The nanobody covered a patch of helices and loops on a metal-sulfur cluster assembly factor from a Betaproteobacteria bacterium. This surface mixed acidic, basic and small polar side chains with exposed hydrophobic ones.

Target sequence, possibly one domain of the protein: MIEPIPEHERTGPEWEALRSVIDPELGVNIVDLGLVYGLQRDGDVVRLQVTMTTPACPLTGVIEDDIDAALKALEGVSHVDLEWVWEPPWDPSMMSDSARALLGR

Starting nanobody (VHH): QVQLVESGGGLVQPGGSLRLSCAASGFTFSKAPLNWYRQVPGQGLEWVTSINIYGKTYYADSVKGRFTVSRDNPKSTVSLQMNSLKPEDTGVYYCMADTFEGESEYHWGQGTQVTVSS

Computed backbone of the complex, before any changes:
Amino acid sequence: MIEPIPEHERTGPEWEALRSVIDPELGVNIVDLGLVYGLQRDGDVVRLQVTMTTPACPLTGVIEDDIDAALKALEGVSHVDLEWVWEPPWDPSMMSDSARALLGR
Amino acid sequence: QVQLVESGGGLVQPGGSLRLSCAASGFTFSKAPLNWYRQVPGQGLEWVTSINIYGKTYYADSVKGRFTVSRDNPKSTVSLQMNSLKPEDTGVYYCMADTFEGESEYHWGQGTQVTVSS
């Protein structure tokens, strides 16, 4: 349903903040992993669609808390509306070239 | 030009401690997440720890509770305190900076050897 946003379009303060959120199993930020399928800012609300590298990952709560904190550190953001999405299923081709090289994928 | 230079490696007995340091230049240090990786003999490259631009730390399960990462933005350094070292921790430790200037770029130091042996 939702395809990952091309790397050159992932710019701006919301994307920069998300680059600070690390997947603790892989040690790579969630933007480079291609886990953020969509991102929209509407005033004080940031909406995003996020996936994991494996469905039913027990780390969703940890990642969700980190995303919430990172985005709320931005000026004017008071709400984060995170939707977990599983379609299309994540695959290694969604990673940045640098992340794929690092992880051997 | 980006430079990362690790130091502080050496030979230590099991249960001992070492503190690694990584001096950085050539990029805006405060805007880059910093990482430690290690090359363990016979086991490819392994992520050890990260510290983001806000100071939040992340650790691989194998080092959690024993290692502590920190950054000193005014001095452009990232450090790794390694306690309760085990033979399994032996390897070459690399500092890596995750820079973004329109595209993600990973910059690596040359590494520092850590040997844990009795």

Residues were numbered sequentially along each chain, without an antibody numbering scheme. The binder's CDR2 lay against target S20, I22 and D66, its CDR3 met target E7, R19, N29, D32, S98 and L102, and its framework rested on target P24, G27 and L102. All structures and all shifts in binding came from computation, and none was checked by experiment.

## Candidate 1: P33T

The CDR1 replacement P33T was predicted to boost binding greatly and was carried forward. Proline had only grazed target R19, while threonine lightly touched target R19, S20 and I22. Such faint contacts hardly explained the gain, though removing the proline ring may have let the backbone settle more favorably.

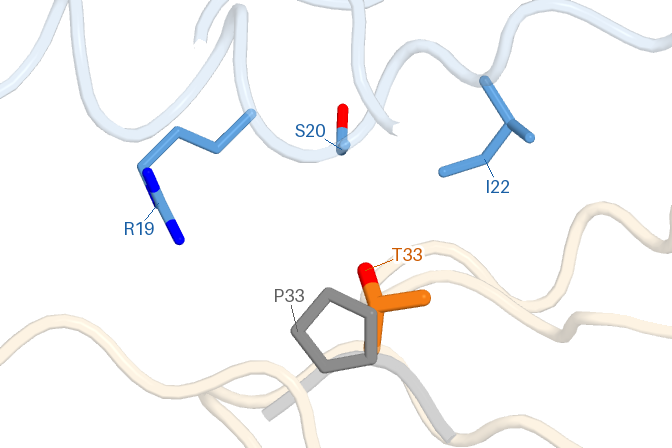
P33T near target R19, S20 and I22, with the old side chain gray, the new one orange and target residues blue. Only one of the repeated predictions is pictured each time, with dashes for its possible hydrogen bonds; the discussion ignores those that don't recur across predictions.

## Candidate 2: S50M

With S50M in CDR2, predicted binding was sharply reduced from that of the best design so far. Serine had brushed target I22 and G27, and the methionine variant could not be placed reliably on the target. There was probably too little room for the longer side chain.

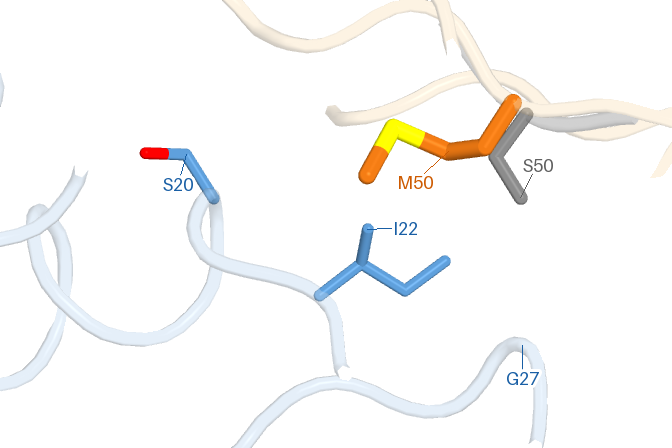
S50M with target S20, I22 and G27.

## Candidate 3: S104I

S104I, in CDR3, was predicted to be damaging. Serine had hydrogen-bonded to target R19 and D32, with backbone hydrogen bonds to target E7 and S98. Isoleucine, which has no hydroxyl, only skimmed target E7, R19 and D32. New packing of binder F100 on target E16 apparently did not make up for the lost polar network.

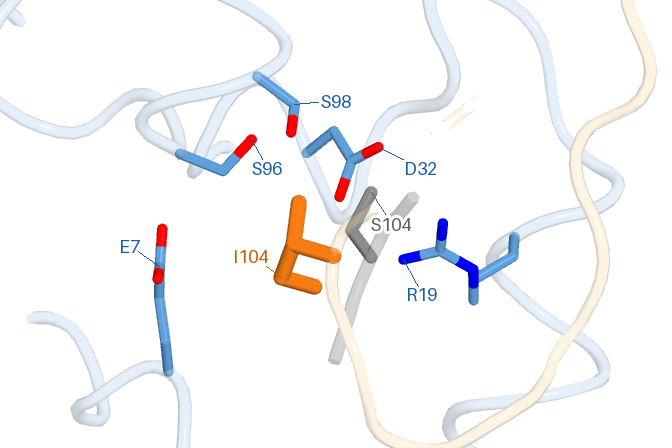
S104I among target E7, R19, D32, S96 and S98.

## Candidate 4: K56N

The CDR2 replacement K56N was predicted to diminish binding. Lysine had packed against target D66 and formed a salt bridge with it, whereas asparagine kept no stable contact with the target. Length and positive charge both seemed useful opposite this aspartate.

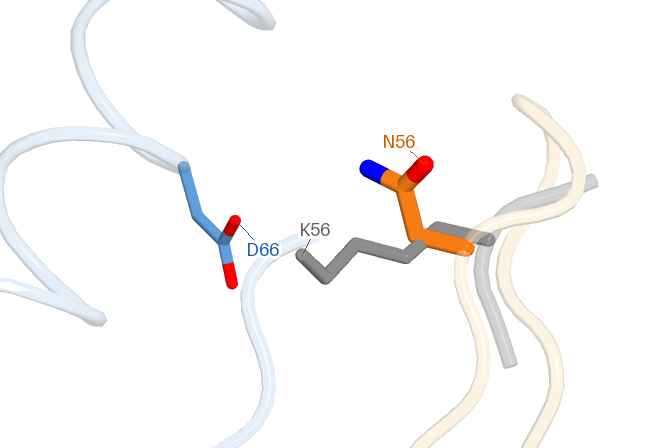
K56N with target D66.

## Candidate 5: E103R

E103R, in CDR3, was superior by the score and joined P33T in the best design so far. Both glutamate and arginine made only marginal contact with target E7, so no new bond accounted for the result. Reversing the charge near that acidic residue may have turned repulsion into mild attraction.

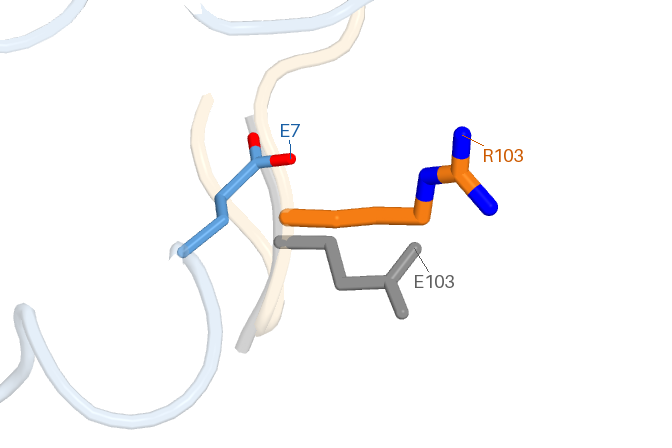
E103R with target E7.

## Candidate 6: Y58F

Predicted binding was reduced by Y58F in CDR2. Phenylalanine preserved the packing on target I22 but lacked the hydrogen bond that tyrosine had made to target D66. Since the two differ only by a hydroxyl, that bond was the likely missing contribution.

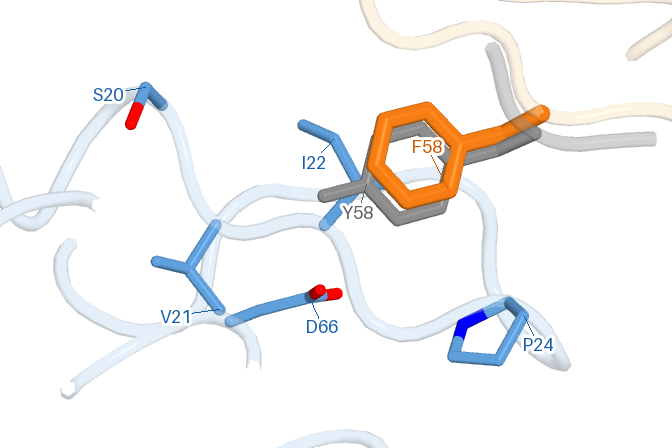
Y58F with target S20, V21, I22, P24 and D66.

## Candidate 7: D98L

The CDR3 replacement D98L was predicted to be severely damaging. Aspartate had formed a salt bridge with target R19 and a hydrogen bond to target N29, while sitting close to the like-charged target D32. Leucine merely brushed target N29 and D32. It removed the charge conflict, but presumably left a polar site without a hydrogen-bonding partner.

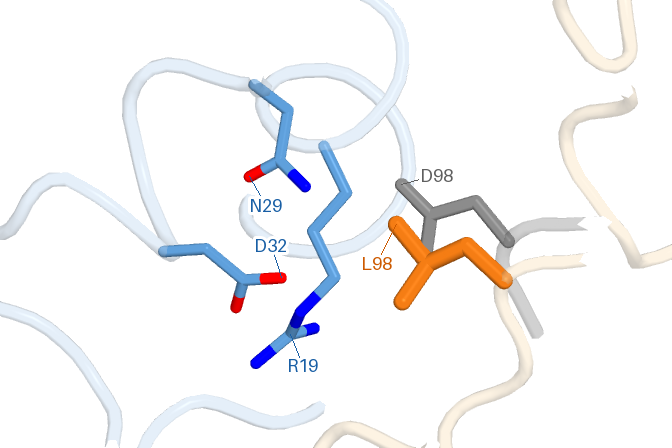
D98L with target R19, N29 and D32.

## Candidate 8: N35F

N35F, in CDR1, was far inferior by the score. Asparagine had been in slight contact with target G27, and with phenylalanine no dependable arrangement of the complex emerged. A rigid ring may have been too bulky this close to the target loop.

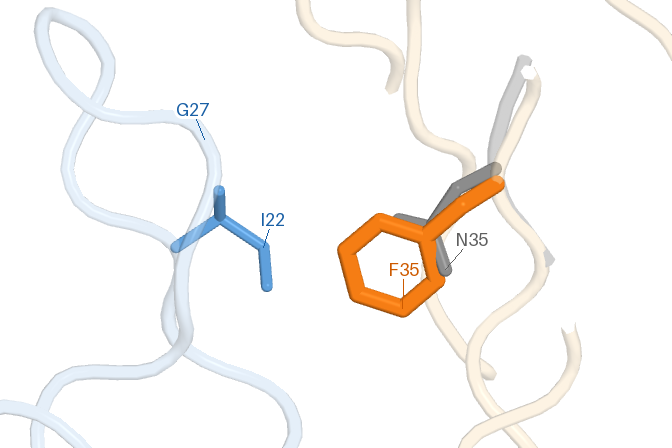
N35F with target I22 and G27.

## Candidate 9: N52H

N52H in CDR2 was predicted to diminish binding greatly. Asparagine had packed on target S20 and hydrogen-bonded to its backbone, while the histidine variant's position on the target was uncertain. Histidine can also form hydrogen bonds, but its larger ring probably could not reproduce the amide's geometry.

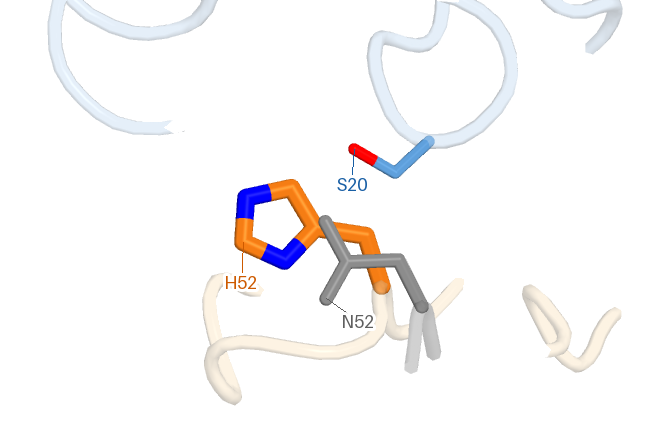
N52H with target S20.

## Candidate 10: N35R

Placing arginine in CDR1 through N35R was predicted to be damaging. Where asparagine had grazed target G27, arginine hydrogen-bonded to that residue's backbone and packed on target V28. The added contacts did not explain the decline. Together with N35F, the result suggested that large side chains fitted poorly here, the flexible one less so.

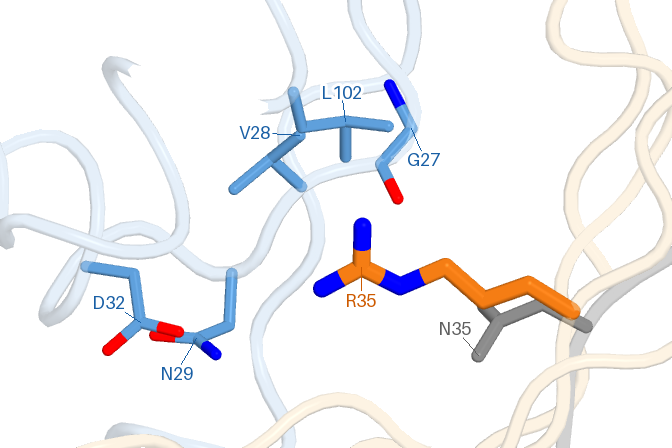
N35R with target G27, V28, N29, D32 and L102.

## Candidate 11: Y54E

For Y54E, in CDR2, predicted binding was heavily reduced. In the best design so far, tyrosine lay against target S20, A70 and A73, but the glutamate variant gave no trustworthy model of the complex. These small residues probably offered a shallow surface better suited to a flat ring than to a carboxylate.

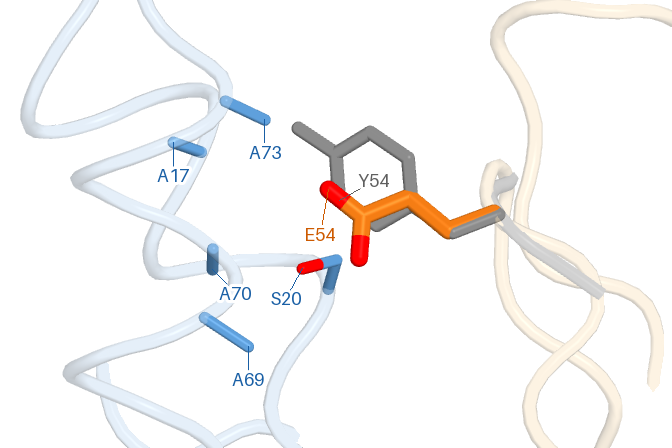
Y54E, laid onto the earlier design's pose, with target A17, S20, A69, A70 and A73.

## Candidate 12: Y106R

The CDR3 replacement Y106R was inferior by the score. Tyrosine had hydrogen-bonded to target D32 and packed on target S98, A99 and L102. Arginine formed a salt bridge with target D32 and a hydrogen bond to target S98, but packed only on L102.

Elsewhere, binder F100 gained packing on target E16, binder D98 lost its salt bridge with target R19, and binder S104 lost its hydrogen bonds to target E7 and D32. The new ion pair seemed to cost both ring packing and neighboring bonds.

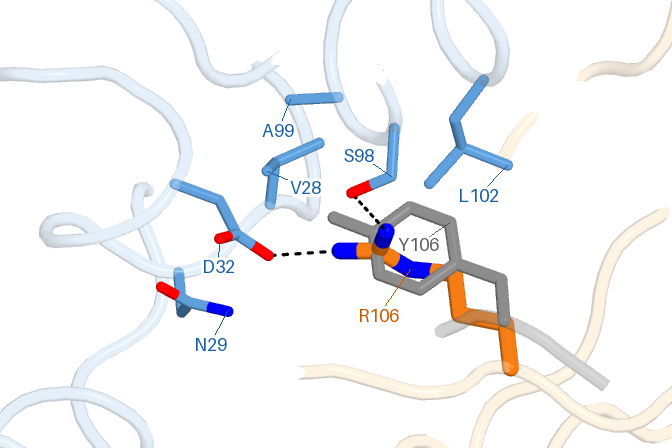
Y106R with target V28, N29, D32, S98, A99 and L102.

## Candidate 13: S104H

S104H in CDR3 was predicted to diminish binding. At this stage serine had backbone hydrogen bonds to target E7 and S98 and a hydrogen bond to target D32. Histidine instead bonded to and packed on target R19, while binder F100 lost its packing on that arginine. As with isoleucine, a larger residue apparently could not sustain serine's network.

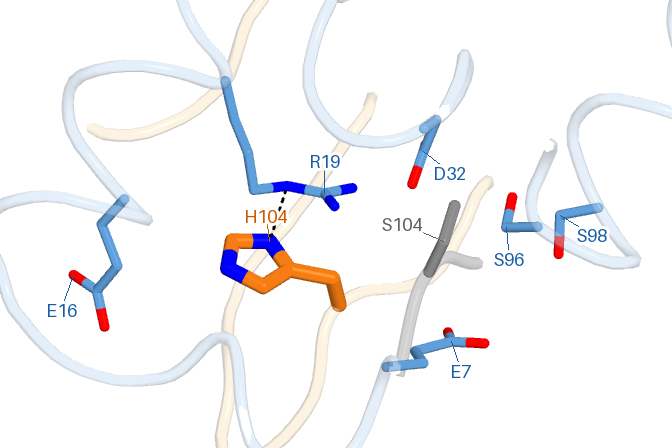
S104H among target E7, E16, R19, D32, S96 and S98.

## Candidate 14: Y106N

Y106N, in CDR3, was predicted to be strongly damaging. Asparagine still packed on target L102 but gave up tyrosine's hydrogen bond to target D32 and its packing on target S98 and A99, probably for lack of reach. Binder S104 exchanged its backbone hydrogen bond to target S98 for one through its side chain. New contacts from binder Y58 to the target S20 backbone and from binder M96 to target L102 did not appear to compensate.

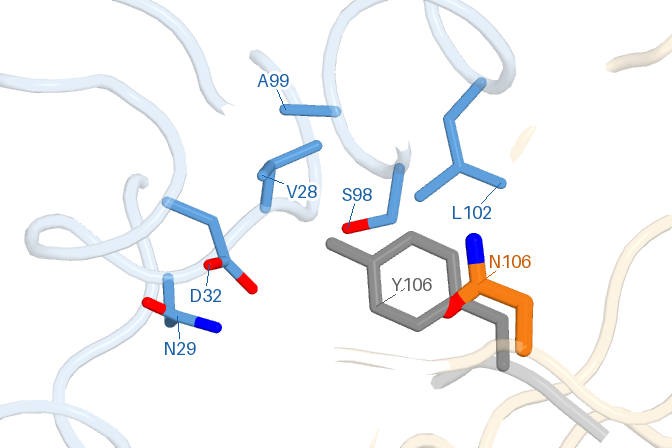
Y106N with target V28, N29, D32, S98, A99 and L102.

## Candidate 15: M96I

With M96I in CDR3, predicted binding was reduced. Methionine and isoleucine each touched target L102 only lightly, and binder S104 even gained a hydrogen bond to target S98. The contacts left the loss unexplained, although a branched side chain might have altered the base of the loop.

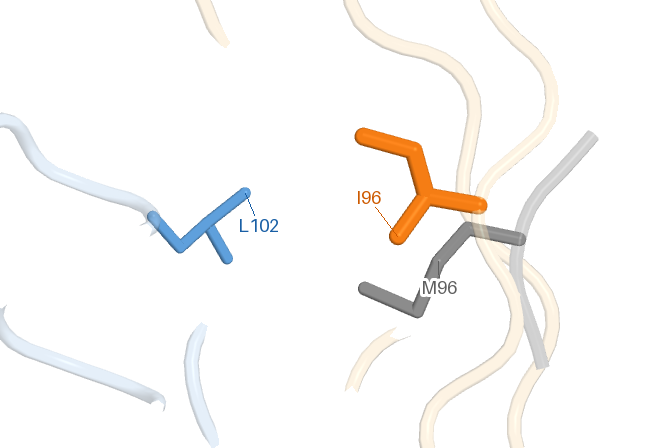
M96I with target L102.

## Candidate 16: Y106G

Y106G in CDR3 was far inferior by the score. Glycine removed the side chain that had bonded to target D32 and covered target S98, A99 and L102, and the binder could no longer be positioned with confidence. The three replacements at this site suggested that it needed both a broad packing surface and a polar tip able to reach target D32.

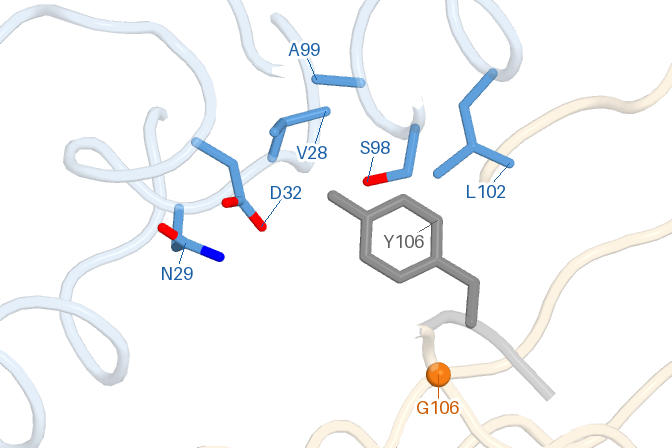
Y106G with target V28, N29, D32, S98, A99 and L102.

## Candidate 17: D98N

The CDR3 replacement D98N was predicted to be advantageous and was kept. Asparagine retained the hydrogen bond to target N29, while giving up both the salt bridge with target R19 and the like-charge encounter with target D32. Elsewhere, binder K31 gained a salt bridge with target E16, binder I53 packed on that same glutamate, and binder Y58 hydrogen-bonded to the target I22 backbone. Given the leucine result, removing the charge seemed to help only when hydrogen bonding was preserved.

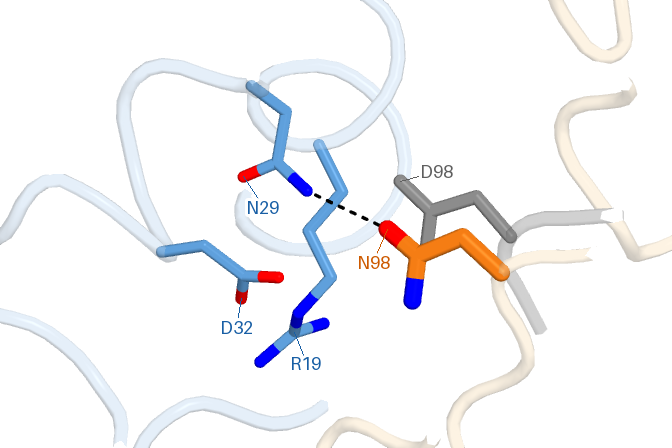
D98N with target R19, N29 and D32.

## The resulting design

The best design overall carried P33T, E103R and D98N, and its predicted binding was greatly improved over the start, with a confidently modelled interface.

Final nanobody: QVQLVESGGGLVQPGGSLRLSCAASGFTFSKATLNWYRQVPGQGLEWVTSINIYGKTYYADSVKGRFTVSRDNPKSTVSLQMNSLKPEDTGVYYCMANTFEGRSEYHWGQGTQVTVSS

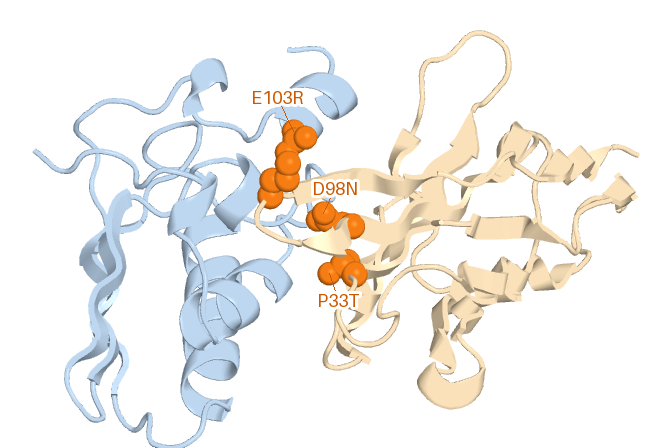
The whole final complex, with the target pale blue, the binder pale orange and side chains differing from the start as orange spheres.

## What this target wants

The predictions favored a polar CDR3 arranged around target D32. That meant a small hydroxyl residue at binder 104, a neutral amide at binder 98 bonding to target N29, and tyrosine at binder 106 to reach D32 while covering target S98, A99 and L102. Arginine was preferred to glutamate at binder 103, near target E7.

In CDR2, they favored asparagine at binder 52 and an aromatic ring at binder 54 against target S20, with lysine at binder 56 and the tyrosine hydroxyl at binder 58 addressing target D66. Threonine was preferred to proline at binder 33, and methionine to isoleucine at binder 96. Binder K31, Y37, W47, I53, F100 and W108 also contributed modelled contacts, but were never varied.

The predictions argued against bulkier residues at binder 35, 50, 52 and 104, leucine at binder 98, glutamate at binder 54, and loss of the tyrosine at binder 106. They did not favor a new salt bridge or hydrogen bond that came at the expense of the existing fit.